Scientist: The target is small ribosomal subunit protein uS10: MSLASRRKVRIRLYGTNPADLDQVAREIVDLAKKMGVAVRGPIPLPTKRLMVTVRRAPSGQGYHTFDHWELRISKRLIDIEASERVLRRLMTIRVPDTVKIELQLI

The starting antibody Fv, numbered sequentially along each chain, is: VH: EVQLVQSGAEVKKPGASVKVSCKASGYTDNIVAIHWVRQAPGQGLEWIGYILPIIDITTYRRKFQGRVTMTADTSTSTVYMELSSLRSEDTAVYYCARRDNKRTGTLAFAYWGQGTLVTVSS VL: DVQVTQSPSSLSASVGDRVTITCRSSQSLINYDGINDLSWYLHKPGKAPQLLIYEASTRASGVPDRFSGSGSGTDFTLTISSLQPEDFATYYCQQGDETPFTFGQGTKVEIK

Co-folded model of the target and the binder:
Amino acid sequence: MSLASRRKVRIRLYGTNPADLDQVAREIVDLAKKMGVAVRGPIPLPTKRLMVTVRRAPSGQGYHTFDHWELRISKRLIDIEASERVLRRLMTIRVPDTVKIELQLI
Amino acid sequence: EVQLVQSGAEVKKPGASVKVSCKASGYTDNIVAIHWVRQAPGQGLEWIGYILPIIDITTYRRKFQGRVTMTADTSTSTVYMELSSLRSEDTAVYYCARRDNKRTGTLAFAYWGQGTLVTVSS
Amino acid sequence: DVQVTQSPSSLSASVGDRVTITCRSSQSLINYDGINDLSWYLHKPGKAPQLLIYEASTRASGVPDRFSGSGSGTDFTLTISSLQPEDFATYYCQQGDETPFTFGQGTKVEIK
């Protein structure tokens, strides 16, 4: 016999544009509230910062310079009731290319 | 195009169990549920339940609760439905079905397996 | 549970006839997006069911124009404008609003 059934899904949103992230998160929470289902979040998680060093085009003197770029990855977390009805309606939310979504059963 | 291919017909005795498979091929989206529907001779379509393979969540119609188990093997895109304690009333064609990945959010089974006849007889 | 009830349970018709089948739901099927979660299927013995109409009125891909759906909320209609020999089958409505996702009892369309 199963000891417990899992009833919630954790939605992880991440991307480089925090405004897009927050808009998607708001749409998810608003949909959940309209449906009357339990929702937690959005919870902002620590921003991941990545440094990328690239070589600039060579100068005529054989000397090279470097550019440093910081890639910032913002993250949001939402927990919502895990049912087929809820998940198929979540698929109606338009997600910009700047936002990536991961789902996890909790 | 999505295709759902089911395992072959089964003949069982009362009290036994049957396990029917449903393999999805083509475009696969593991967030989309696989539903099971049956039709007994002379009867209408009866929804049994669903499994959401990616997060292993199941929901069963109350009359089947305790006798049906749905599982998924996401690596092979295959879902299984096992029905135990078989009775003659469980003689039926069993279908797996799923919705199209449309953005409307409504339920509509656009894709069906070919059906699996399960016969329960002495 | 949401009940869906079809009428009639059976009918006899000739090729070329206009056929109307109704489906009534015990509660509104309009979802939070304002869309009716009601679908229609055609089913012949020995074959898998075929989706005809979804969202109450939207024809599925490859379904001939003679099939149309109408209605909203609790009352829905499937219409076949000119019955063809391949349309003799059993038709089902299904609600997708709440589990259990119930089907109507079916309407058998027979040749007269």

Colleague: Every structure and binding outcome here is predicted, not measured.

Scientist: In the model, does light-chain p.Tyr32Glu tighten or loosen the complex?

Colleague: It tightens it, and this variant becomes the reference for further changes. In CDR-L1, tyrosine rests against target Lys34 and Met35. Glutamate keeps those contacts and adds salt bridges to target Arg85 and Arg89, so its charge probably suits this basic, helical patch. Light-chain Asp97 also gains a salt bridge to target Arg85 and a backbone hydrogen bond to Arg88.

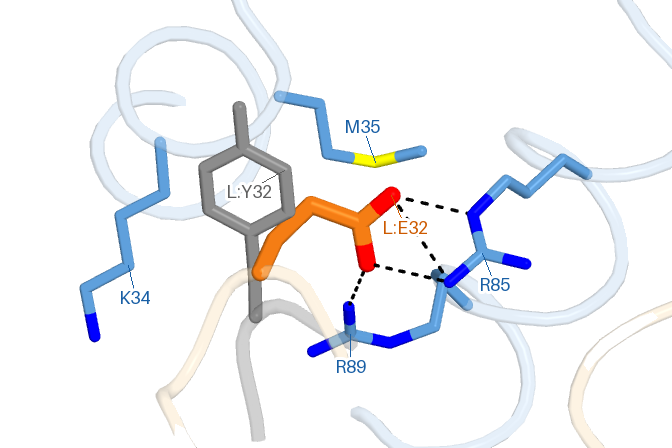
Light-chain p.Tyr32Glu, old side chain gray and new orange, with target Lys34, Met35, Arg85 and Arg89 in blue. Only one of the repeated predictions is pictured each time, with dashes for its possible hydrogen bonds; the text goes by what most predictions agree on, which may be fewer bonds.

Scientist: Would heavy-chain p.Ile57Tyr compromise the binder's hold?

Colleague: Unlikely; the predicted hold tightens, making this the reference. Isoleucine in CDR-H2 contacts target Leu105, whereas tyrosine lies against Glu84 and Leu87. Heavy-chain Ile55 takes over target Leu105, and heavy-chain Ile31 meets target Ile101. The larger ring seems to broaden the packing across helix and strand.

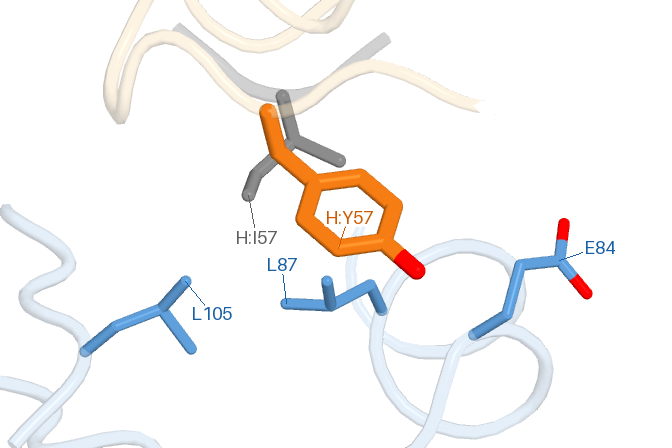
Heavy-chain p.Ile57Tyr with target Glu84, Leu87 and Leu105.

Scientist: How does heavy-chain p.Gly105Pro rate for binding?

Colleague: Neutral, by prediction. Either residue in this CDR-H3 position only grazes target Arg89 and Thr92, so rigid proline adds no contact. Heavy-chain Ile31 loses target Ile101, and the reference stands.

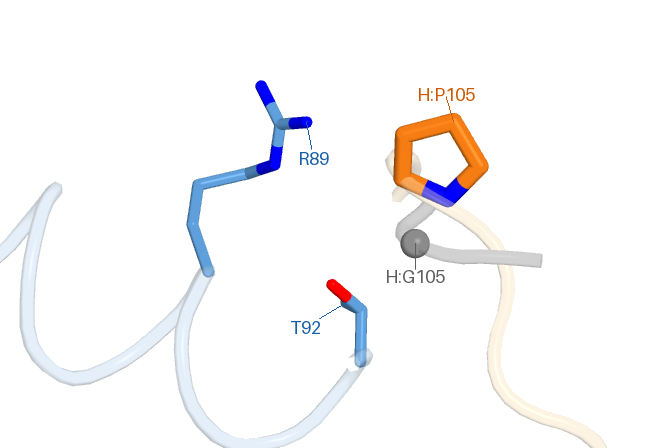
Heavy-chain p.Gly105Pro with target Arg89 and Thr92.

Scientist: Does heavy-chain p.Gly105Arg tighten or loosen the modelled complex?

Colleague: It tightens it and joins the reference. Where glycine hardly reaches the target, arginine lies along target Arg94. That brings like charges together, so the contacts explain the gain poorly; perhaps the added packing outweighs the repulsion.

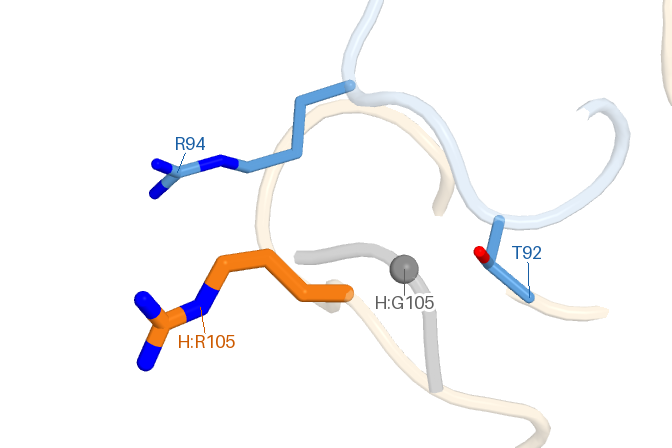
Heavy-chain p.Gly105Arg, the old binder overlaid on the new pose, with target Thr92 and Arg94.

Scientist: Would heavy-chain p.Asp29Ser weaken the hold?

Colleague: Unlikely; the predicted hold stays about the same. Neither residue contacts the target consistently from this CDR-H1 position, and aspartate stays.

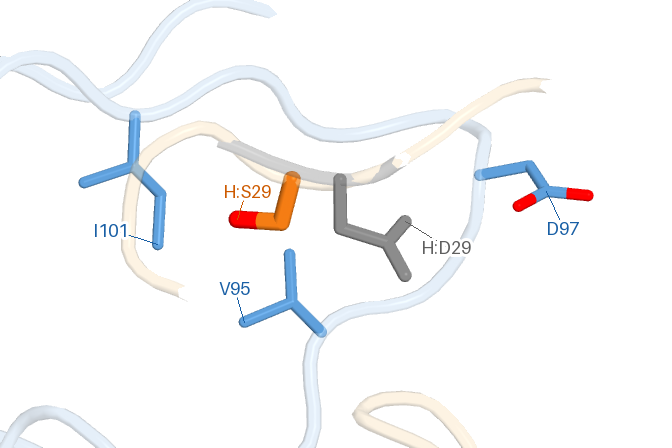
Heavy-chain p.Asp29Ser with target Val95, Asp97 and Ile101.

Scientist: How would you rate light-chain p.Asp97Gly?

Colleague: Neutral in the model, so it is not kept. Both residues hydrogen-bond to target Arg88 through the CDR-L3 backbone, which may be why the side chain is dispensable.

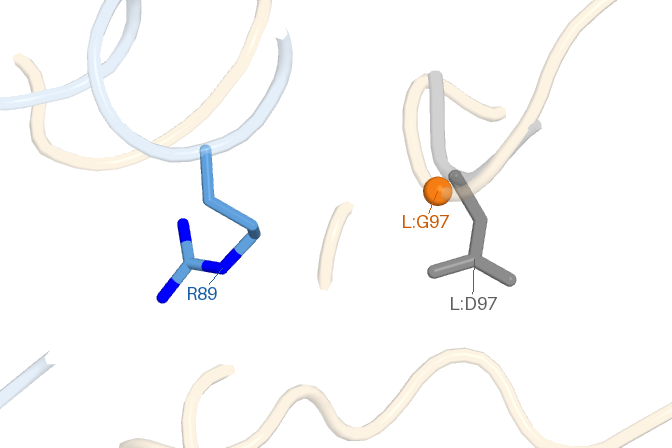
Light-chain p.Asp97Gly with target Arg89.

Scientist: Is the computed complex tighter or looser with light-chain p.Glu32Asp?

Colleague: Neither, and glutamate stays. The shorter aspartate keeps the salt bridge to target Arg89 but gives up the one to Arg85, along with the packing against Lys34 and Met35. A negative charge near Arg89 appears to be enough.

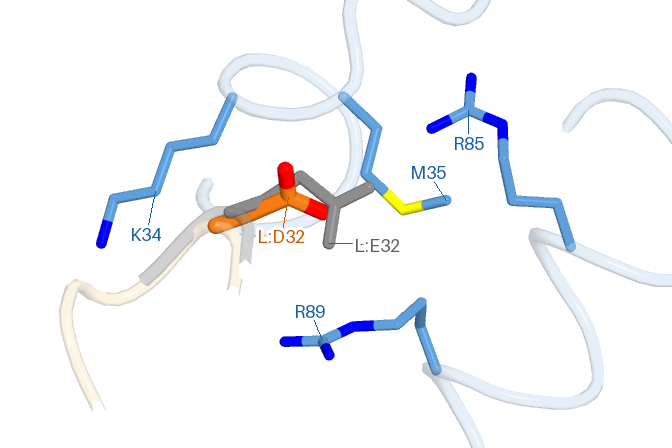
Light-chain p.Glu32Asp with target Lys34, Met35, Arg85 and Arg89.

Scientist: Would light-chain p.Glu32Trp compromise the hold?

Colleague: Yes, the predicted hold is far weaker, so the reference stands. Tryptophan leans on target Lys34 and Arg89 but cannot form glutamate's salt bridges. Both acids fare better here than the aromatic residues, suggesting that charge matters more than bulk.

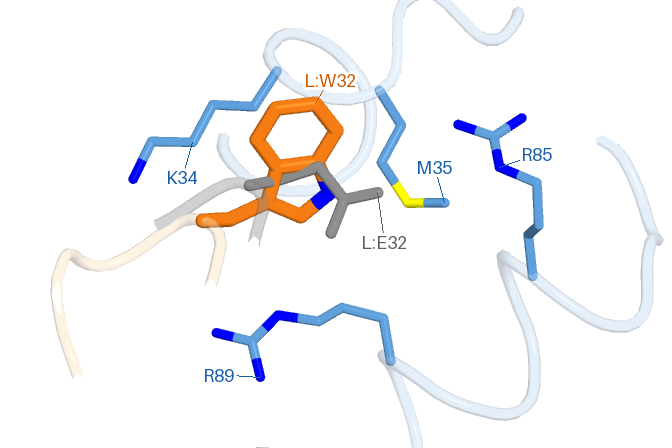
Light-chain p.Glu32Trp with target Lys34, Met35, Arg85 and Arg89.

Scientist: What is your rating of heavy-chain p.Tyr27Arg?

Colleague: It is expected to be neutral, and tyrosine remains. Whether aromatic or positively charged, this CDR-H1 residue makes no lasting contact with the target.

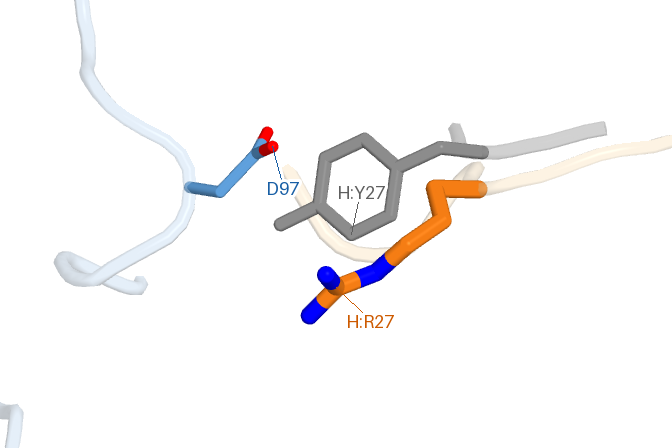
Heavy-chain p.Tyr27Arg with target Asp97.

Scientist: Does light-chain p.Glu98Val tighten or loosen the complex?

Colleague: Neither; modelled binding is about the same, and the reference stands. Glutamate in CDR-L3 only brushes target Arg88, as does valine, so there is no salt bridge to lose.

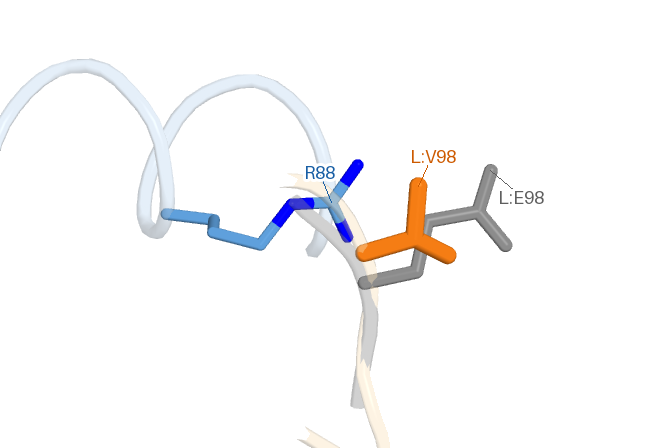
Light-chain p.Glu98Val with target Arg88.

Scientist: Is heavy-chain p.Leu52Trp likely to compromise the hold?

Colleague: Yes, predicted binding weakens, so leucine stays. From CDR-H2, leucine sits against target Leu87 and Met91, and tryptophan reaches Leu90 and Leu103 as well. Those extra contacts don't explain the loss, though the bulky ring may fit this hydrophobic surface less comfortably.

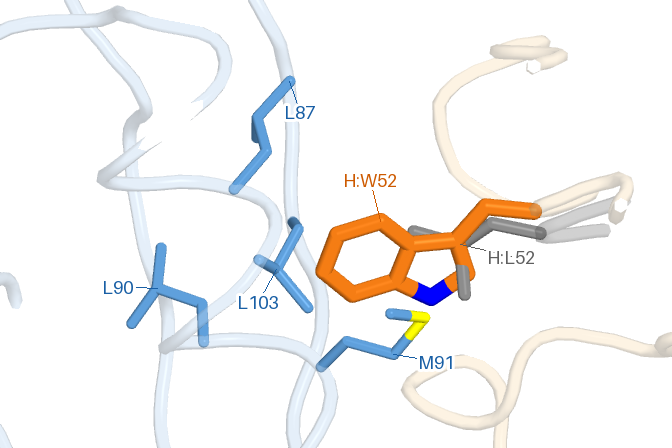
Heavy-chain p.Leu52Trp with target Leu87, Leu90, Met91 and Leu103.

Scientist: How does light-chain p.Glu98Ser rate?

Colleague: Neutral in the predictions, and it is not adopted. Serine skims target Arg88 just as glutamate does. Acidic, hydrophobic and small polar residues all fare alike, suggesting that this side chain contributes little.

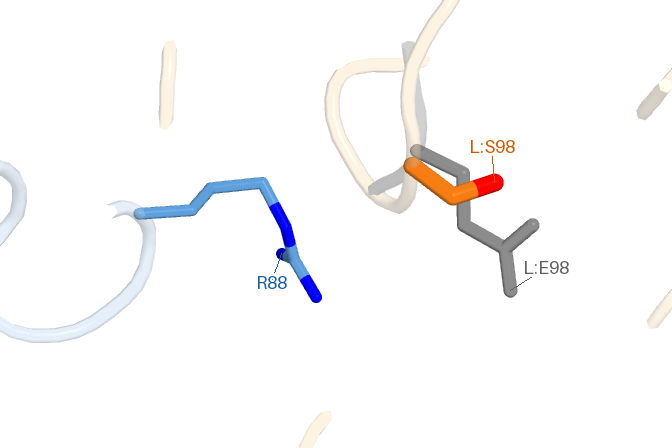
Light-chain p.Glu98Ser with target Arg88.

Scientist: In the model, does heavy-chain p.Arg99Lys tighten or loosen the complex?

Colleague: It loosens it greatly, so arginine stays. From CDR-H3, arginine hydrogen-bonds to the backbone of target Met91, Thr92 and Ile93 and presses against the first two. Lysine scarcely reaches Met91 and Thr92, and heavy-chain Asn101 loses its backbone bond to target Val95. New contacts from heavy-chain Tyr50 and Tyr57 to target Glu84, and from heavy-chain Arg105 to target Thr92, don't compensate. Since the charge is conserved, arginine's branched array of hydrogen-bond donors is probably what counts.

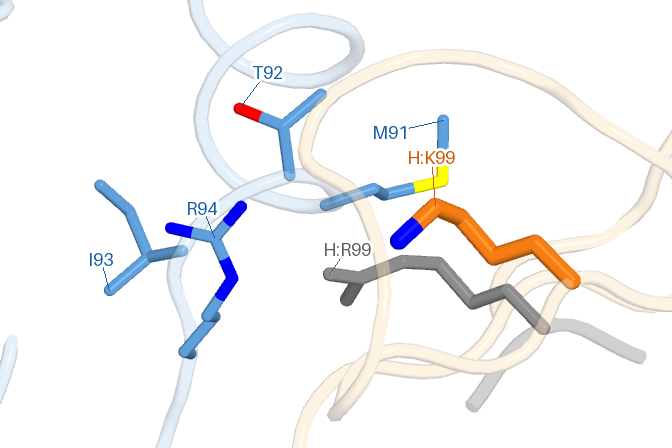
Heavy-chain p.Arg99Lys with target Met91, Thr92, Ile93 and Arg94.

Scientist: Would heavy-chain p.Arg103Glu weaken the hold?

Colleague: Unlikely; the computed hold is much the same, and the reference stands. Both residues at this CDR-H3 position make only glancing contact with target Arg94, perhaps too little for charge reversal to matter. Light-chain Phe101 loses its contact with target Arg88.

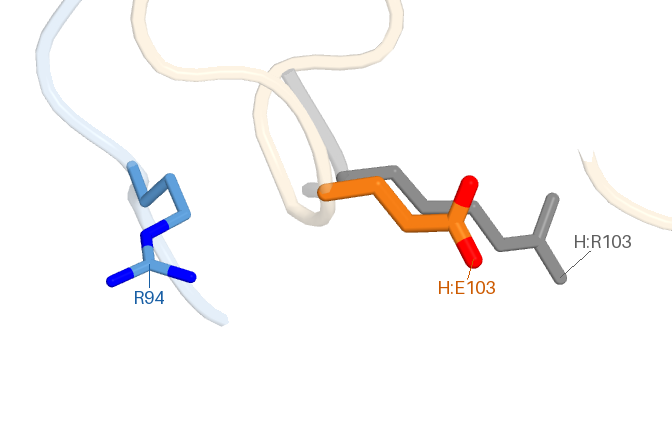
Heavy-chain p.Arg103Glu with target Arg94.

Scientist: How would you rate light-chain p.Gly96Tyr?

Colleague: Beneficial, by prediction, and it becomes the reference. Glycine here in CDR-L3 has no stable target contact and tyrosine merely grazes target Arg88, so the effect may be indirect. Heavy-chain Tyr50 gains a hydrogen bond to target Glu84, heavy-chain Tyr57 settles against that same residue, and heavy-chain Arg105 forms a salt bridge with target Glu27. In exchange, heavy-chain Ile54 leaves target Glu102, and heavy-chain Arg99 loses its packing against target Met91 and its bond to the Thr92 backbone.

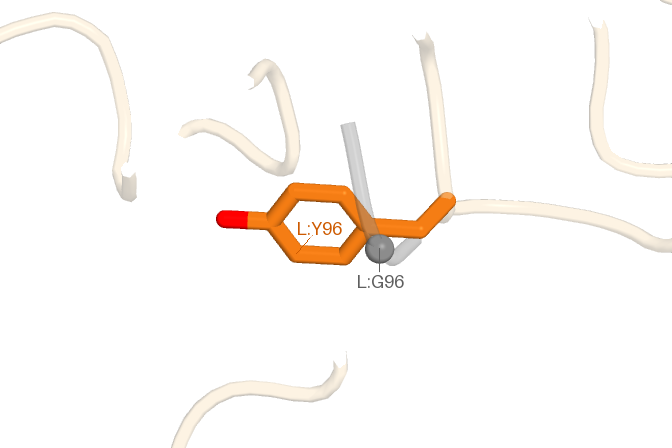
Light-chain p.Gly96Tyr, with no target residue near enough to draw.

Scientist: Which variant is best overall?

Colleague: The one combining light-chain p.Tyr32Glu and p.Gly96Tyr with heavy-chain p.Ile57Tyr and p.Gly105Arg. It has a confidently modelled interface and is predicted to bind far better than the start: VH: EVQLVQSGAEVKKPGASVKVSCKASGYTDNIVAIHWVRQAPGQGLEWIGYILPIIDYTTYRRKFQGRVTMTADTSTSTVYMELSSLRSEDTAVYYCARRDNKRTRTLAFAYWGQGTLVTVSS VL: DVQVTQSPSSLSASVGDRVTITCRSSQSLINEDGINDLSWYLHKPGKAPQLLIYEASTRASGVPDRFSGSGSGTDFTLTISSLQPEDFATYYCQQYDETPFTFGQGTKVEIK

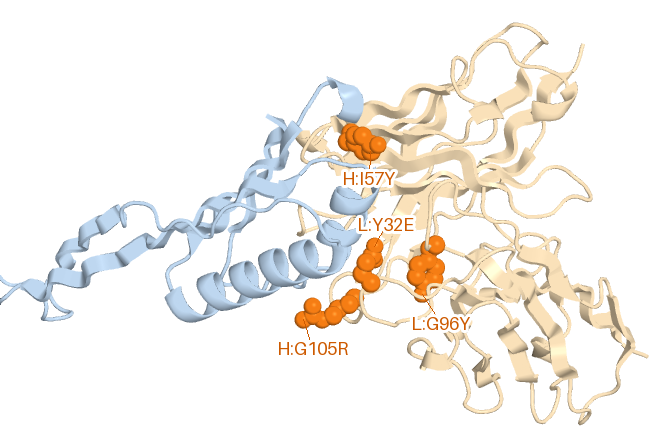
The final complex, target pale blue and binder pale orange, with side chains that differ from the start as orange spheres.

Scientist: What does this target want from a binder?

Colleague: The predictions favor an acid at light-chain 32, facing target Arg85 and Arg89, and arginine at heavy-chain 99, bonding to the target backbone at Met91. Heavy-chain Ile31, Leu52 and Ile55 cover the hydrophobic surface formed by target Leu87, Met91, Ile101, Leu103 and Leu105. The models also prefer tyrosine at heavy-chain 57 beside target Glu84, arginine at heavy-chain 105 near target Glu27 and Arg94, and tyrosine at light-chain 96, though for less clear reasons.

They disfavor aromatic residues at light-chain 32, tryptophan at heavy-chain 52 and even the conservative lysine at heavy-chain 99. Heavy-chain 27, 29 and 103 and light-chain 97 and 98 tolerate the changes tried, without predicted gain.